# Nanobody recognition of a bacterial HIRAN domain-containing protein

The target is a bacterial HIRAN domain-containing protein: MGSTGSGNFSDYKRNIGNADQGGDSGQDRCSKAFNSSLEEVQTCQYFTNHGIVPPIGTEVHVNFIRPRLAVTDSNGFCIGYLPTSFNYLKACMDDNFNYEGIVSSSSNNPLPFVSVDIVHI

The starting nanobody, numbered sequentially along its chain, is: EVQVVESGGGLVQPGGSLRLSCAASGFTFESSKVSLGWYRQAPGNQHERVAIINFRGTIYYPDSVKGRFTISRDNAKNTGYLQMNSLKSEDTAVYYCAARILTGRILEYWGQGTQVTVSS

Structure prediction before any mutation:
């Protein structure tokens, strides 16, 4: 990052796009926060029931709905699915990690789109 | 410029107490959606989650520390805390603070760690 004296290891942004980076000893990647767009938004229950995507700031939770990781609202209605590159989170959830977050962006046009910021708990 | 810095580690006898601090700069807890966590790592082991306070204020502790450790934060001082009571030898580790800022691009910052040693 920039100039001398600012190379503190804690200053590096490690997790956007790098949730599965090497040196993975299992639980380390379970603790990484991430942002992701969701797949199949237009066919999931939330959109088909409401006709619109959830607004920015909507609370979300990650649930395993076989065979995929679904992102739901607080009532359990599916908003969309995480890309399969996040399937490792299932093992994390079996190891007592839970994942939640917020809708970070969403739009209805030209097609329904939702992205989420997710952290573990 | 954004960083978190741990302090408060040290050597303590079993049954003792320590309070760790996680001082944040470059962002504020009050104006940002922030999840704050404490983790520990002993040599040869993976990182272990020891306390989380998420962006909504929900708190998690694993069974290994529940009832003995307390996470908190002071928005006025822009500092998180881990109060560790009834310390045991198995609590010996390097303790790390991590902050995640939910901005539409997750930003994650880790401190350099502070050593806690519980030894008689």
């Amino acid at each position: 990052m920039g100039s001398t004296g600012s190379g503190n290891f804690s200053d590096y942004k490690r997790n956007i796009g790098n949730a599965d980076q090497g040196g993975d000893s299992g639980q380390d990647r379970c603790s990484k926060a991430f942002n992701s767009s969701l797949e199949e938004v237009q066919t999931c229950q939330y959109f088909t029931n409401h006709g619109i995507v959830p607004p920015i700031g909507t609370e979300v939770h990650v649930n395993f709905i076989r065979p995929r990781l679904a992102v739901t609202d607080s009532n359990g209605f599916c908003i969309g699915y995480l890309p399969t590159s996040f399937n490792y989170l299932k093992a994390c959830m079996d190891d007592n990690f839970n994942y939640e977050g917020i809708v970070s962006s969403s739009s209805n046009n030209p097609l329904p789109f939702v992205s989420v910021d997710i952290v573990h708990i | 410029e954004v960083q978190v810095v741990e302090s408060g580690g040290g050597l303590v006898q079993p049954g003792g107490s320590l309070r760790l601090s996680c001082a944040a700069s470059g962002f504020t807890f009050e104006s940002s959606k922030v999840s704050l966590g404490w983790y520990r790592q002993a040599p040869g082991n993976q990182h272990e989650r020891v306390a989380i306070i998420n962006f909504r204020g929900t708190i998690y502790y694993p069974d290994s520390v529940k009832g003995r450790f307390t996470i908190s934060r002071d928005n006025a001082k822009n500092t998180g805390y881990l109060q560790m009571n009834s310390l045991k030898s198995e609590d010996t580790a390097v303790y790390y603070c991590a902050a995640r800022i939910l901005t539409g691009r997750i930003l994650e910052y880790w401190g350099q760690g502070t050593q806690v040693t519980v030894s008689s």

All structures and outcomes here come from computed predictions, not from measurements of binding.

1. If the binder is given F to Y at position 55 in CDR2, with T to G at position 103 and I to V at position 106 in CDR3, it is predicted to bind better. Y55 adds a hydrogen bond to the backbone of target G101, while G103 and V106 gain backbone hydrogen bonds to target D117. Smaller side chains may let CDR3 approach that strand, but the pose shifts and no single mutation can be credited. This candidate becomes the baseline.

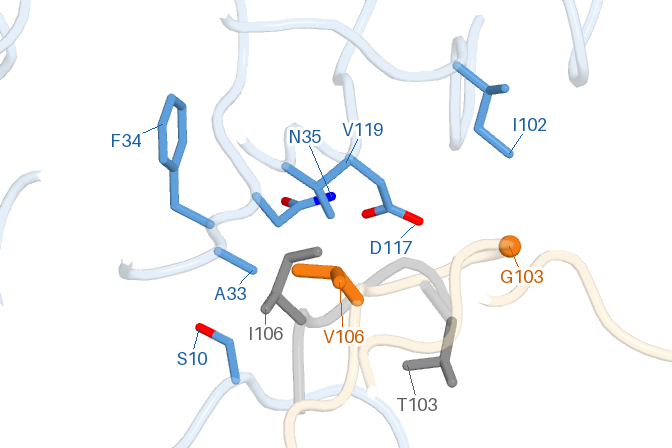
I to V at position 106 and T to G at position 103, old side chains gray and new orange, with target A33, F34 and D117 in blue. Each close-up shows one of several predicted models, with close polar atoms joined by dashes; only those that persist from model to model count as bonds in the text.

2. Once T to L at position 58 and G to R at position 104 are made, the predicted grip is far looser than the baseline's. In the baseline, CDR2's T58 rests against target I121, and the backbone of CDR3's G104 hydrogen-bonds to target D117. The candidate cannot be placed reliably, leaving the cause open.

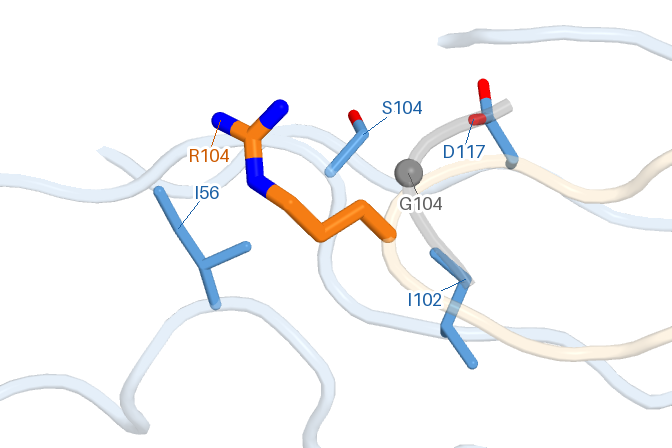
G to R at position 104, with target I102, S104 and D117.

3. Following R to Y at position 100, L to N at position 102 and E to S at position 108, the modelled complex is far less stable. These CDR3 mutations replace R100 and E108, which hydrogen-bond to the target backbone at S31 and A33 respectively, and L102, which covers target I102 and V119. Polar asparagine plausibly suits that nonpolar patch poorly, though no dependable structure emerges to confirm it.

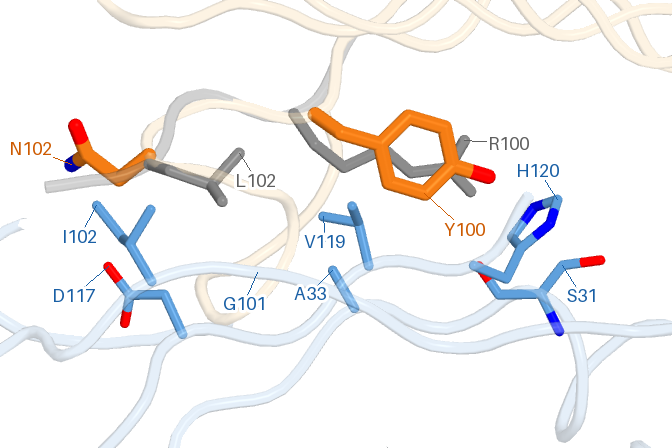
R to Y at position 100 and L to N at position 102, overlaid on the baseline pose near target S31, I102 and V119.

4. If the binder receives I to P at position 59 in CDR2 and R to T at position 105 in CDR3, it is expected to bind better. Proline gives up a marginal contact with target I121, and threonine only grazes target N35, where arginine packed. As the pose shifts, binder N54 settles against target E100, while binder Y55 loses its hydrogen bond. The contacts do not clearly explain the gain. Both mutations enter the baseline.

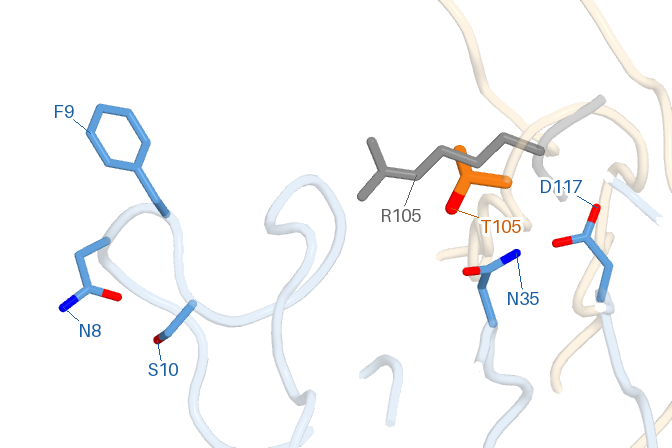
R to T at position 105, with target N35 and D117.

5. Once S to N at position 35 in CDR1 and N to K at position 54 in CDR2 are made, the binder is predicted to hold far more loosely, with no reliable pose. Binder S35 only brushes target V119, whereas N54 hydrogen-bonds to target E100. Lysine offers a complementary charge, but may be too long to replace that bond.

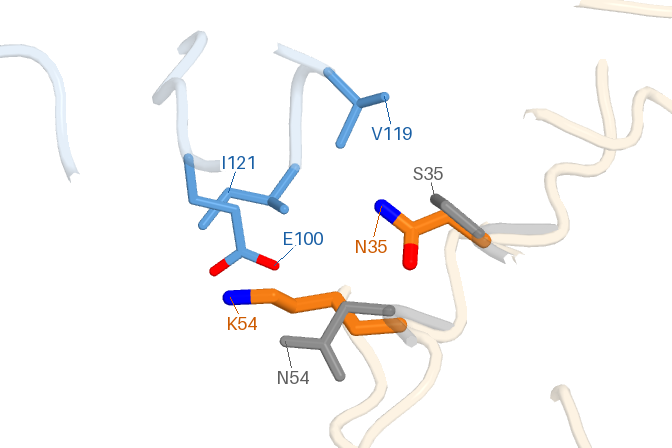
N to K at position 54 and S to N at position 35, overlaid on the baseline pose near target E100 and V119.

6. Following L to I at position 102 and E to F at position 108, the computed complex is far less stable and its arrangement uncertain. Binder L102 lies across target G101, I102, D117 and V119, while E108 skims target residues 31 to 33. Either isoleucine's branching near the backbone or the new ring could disturb CDR3.

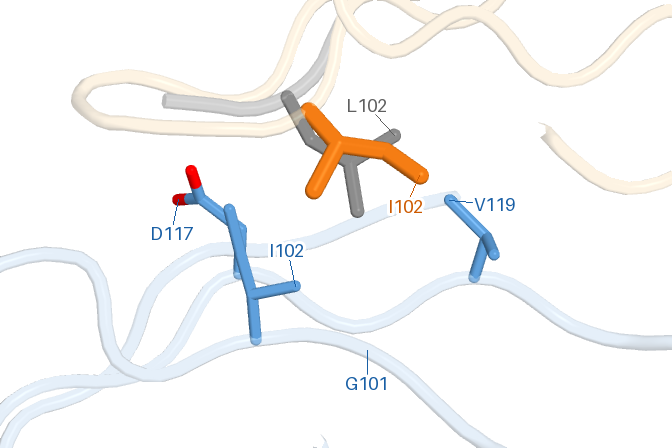
L to I at position 102, overlaid on the baseline pose near target I102 and V119.

7. If the binder is given K to W at position 33 in CDR1, it is predicted to bind about as well. Tryptophan keeps the contact with target I102 and reaches target G57, but the pose shifts and binder V106 loses its hydrogen bond to target D117. Gain and loss may cancel, and the baseline keeps lysine.

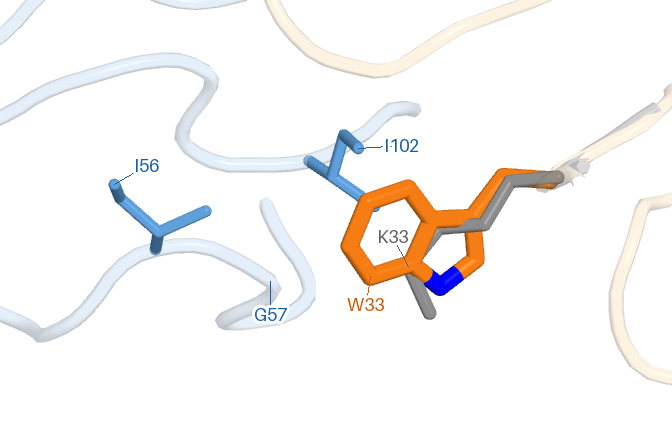
K to W at position 33, with the old binder overlaid on the new pose near target G57 and I102.

8. Once L to F at position 102 is made, the expected grip is looser than the baseline's. The ring meets the same target residues as leucine, but the binder moves. Despite new backbone hydrogen bonds from CDR3, binder R100 loses its bond to target S31, and binder R49 and V106 part from target F97 and F34 respectively. The extra bulk appears to cost contacts elsewhere, and leucine stays.

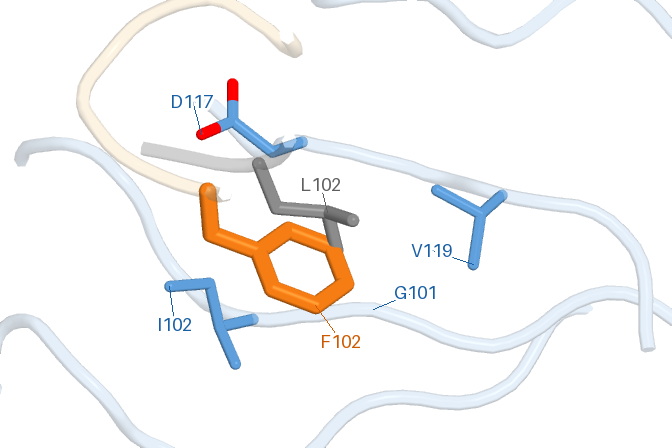
L to F at position 102, with target G101, I102, D117 and V119.

9. Following R to L at position 100 and G to S at position 104, the complex is predicted to be far less stable. Binder G104 has only glancing contacts, whereas R100 lies against target V119 and hydrogen-bonds to the backbone of target S31. A leucine side chain cannot make that bond, a possible cause that remains untested without a trustworthy pose.

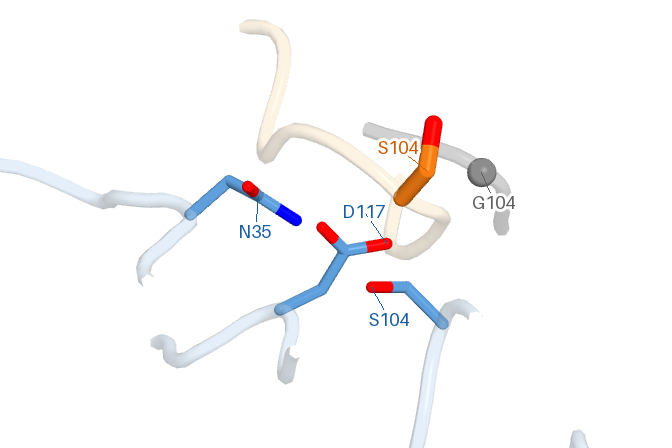
G to S at position 104, overlaid on the baseline pose near target N35, S104 and D117.

10. If the binder takes R to N at position 56, Y to K at position 60 and T to R at position 105, it is expected to bind far worse. N56 forfeits CDR2's salt bridge to target E59, while K60 still meets target I121 and R105 remains peripheral. The lost charge pair is a plausible cause, although the shifted pose also breaks the bond between binder V106 and target D117.

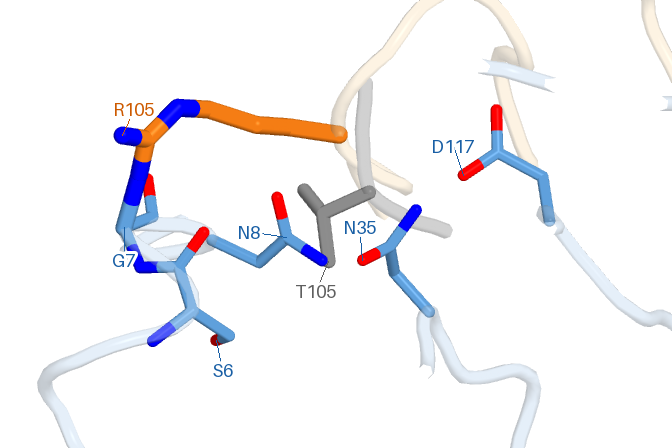
T to R at position 105, with target N8, N35 and D117.

11. Once G to F at position 104 is made, the binder is predicted to grip more tightly than the baseline. Like glycine, phenylalanine only brushes target N35, S104 and D117, so direct contacts do not explain the gain. It may act through loop shape, since the pose adjusts and binder T105 now rests on target N35. F104 joins the baseline.

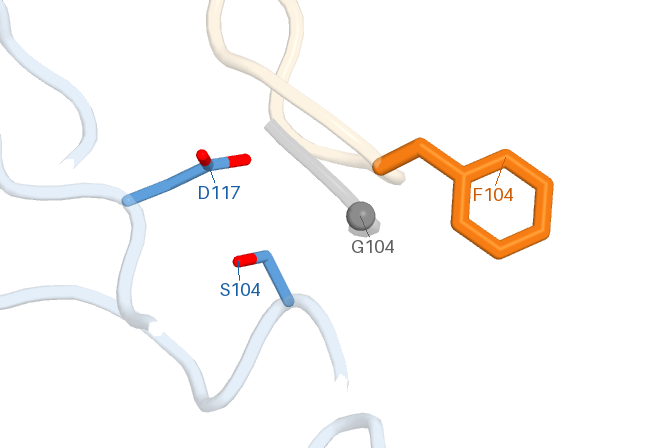
G to F at position 104, with target S104 and D117.

12. Following N to K at position 54 and V to I at position 106, the modelled complex is far less stable, with no well-defined arrangement. Isoleucine enlarges a residue lying against target A33, F34 and D117, but the starting design accommodates it. Suspicion therefore falls more on lysine, which again replaces the hydrogen-bonding partner of target E100.

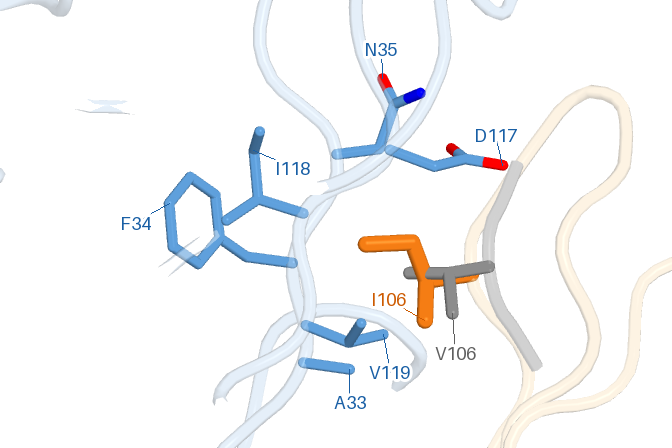
V to I at position 106, overlaid on the baseline pose near target A33, F34 and D117.

13. If the binder is given G to N at position 103 and L to V at position 107 in CDR3, predicted binding is far worse. The pose shifts, yet N103 keeps the backbone bond to target D117, and neither residue at 107 makes a steady contact. The contacts leave this loss unexplained.

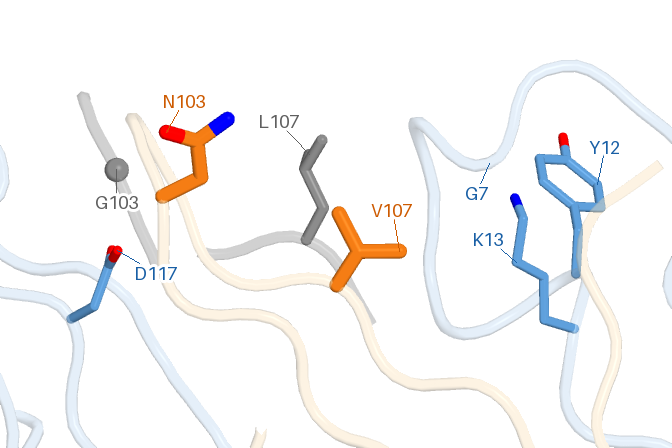
G to N at position 103 and L to V at position 107, with target Y12, K13 and D117.

14. Once V to W at position 106 is made, the computed grip is far looser than the baseline's. Tryptophan still touches target A33 and D117, but loses valine's contact with target F34 and its backbone bond to D117. The binder adopts a different pose, suggesting that the indole is too large for this site.

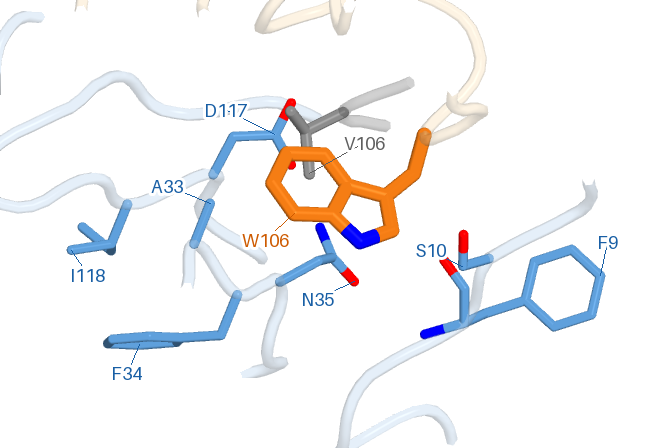
V to W at position 106, with target A33, F34 and D117.

15. Following I to L at position 52, N to Y at position 54 and F to E at position 104, the complex is expected to be far less stable. No credible pose results. In the baseline, CDR2's I52 sits against target H120 and I121, and N54 bonds to target E100. Tyrosine may crowd that site, and glutamate may be repelled by target D117.

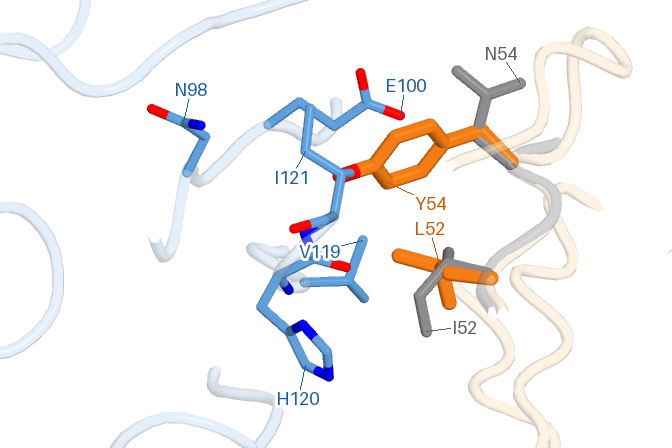
N to Y at position 54 and I to L at position 52, overlaid on the baseline pose near target E100, H120 and I121.

16. If the binder receives G to R at position 103, F to L at position 104 and V to S at position 106, it is predicted to bind far worse. Both residues whose backbones bond to target D117 change, and serine offers less nonpolar surface to target A33 and F34. Either could matter, but the placement is too uncertain to tell.

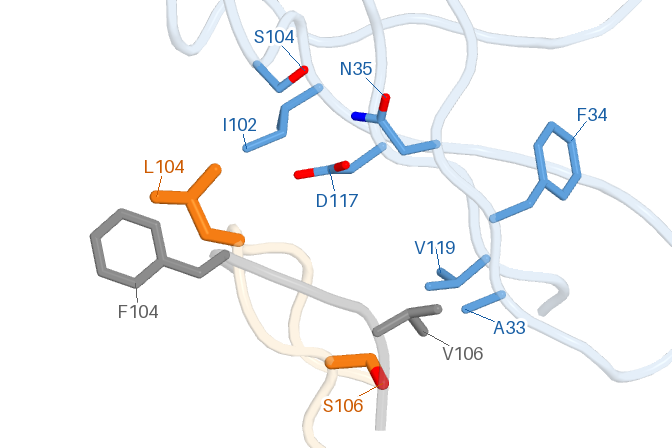
V to S at position 106 and F to L at position 104, with target A33, F34 and D117.

The best design is candidate 11, predicted to bind far better than the start, with a confidently modelled interface. It carries Y55, P59, G103, F104, T105 and V106: EVQVVESGGGLVQPGGSLRLSCAASGFTFESSKVSLGWYRQAPGNQHERVAIINYRGTPYYPDSVKGRFTISRDNAKNTGYLQMNSLKSEDTAVYYCAARILGFTVLEYWGQGTQVTVSS

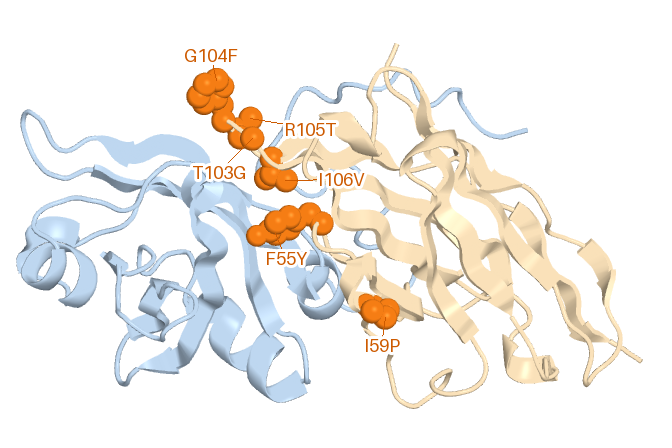
The final complex, with the target pale blue, the binder pale orange and side chains that differ from the start as orange spheres.

The predictions favor a CDR3 that offers backbone hydrogen bonds to target D117 from G103 and V106. They favor moderately sized aliphatic side chains for packing: binder L102 on target I102, and binder V106 on target A33 and F34. Binder R100 supplies a bond to the backbone of target S31. Phenylalanine at binder position 104 is the only gain isolated by a single mutation.

In CDR2, the favored design pairs N54 with target E100 and positively charged R56 with target E59. Binder I52 and Y60, with framework Y39 and R49, cover the target's terminal H120 and I121.

The predictions argue against aromatic bulk at binder position 102 and especially 106, and show no benefit from tryptophan at 33. Replacing binder N54, R56, R100 or G103 also looks unfavorable, although that evidence comes only from combined mutations.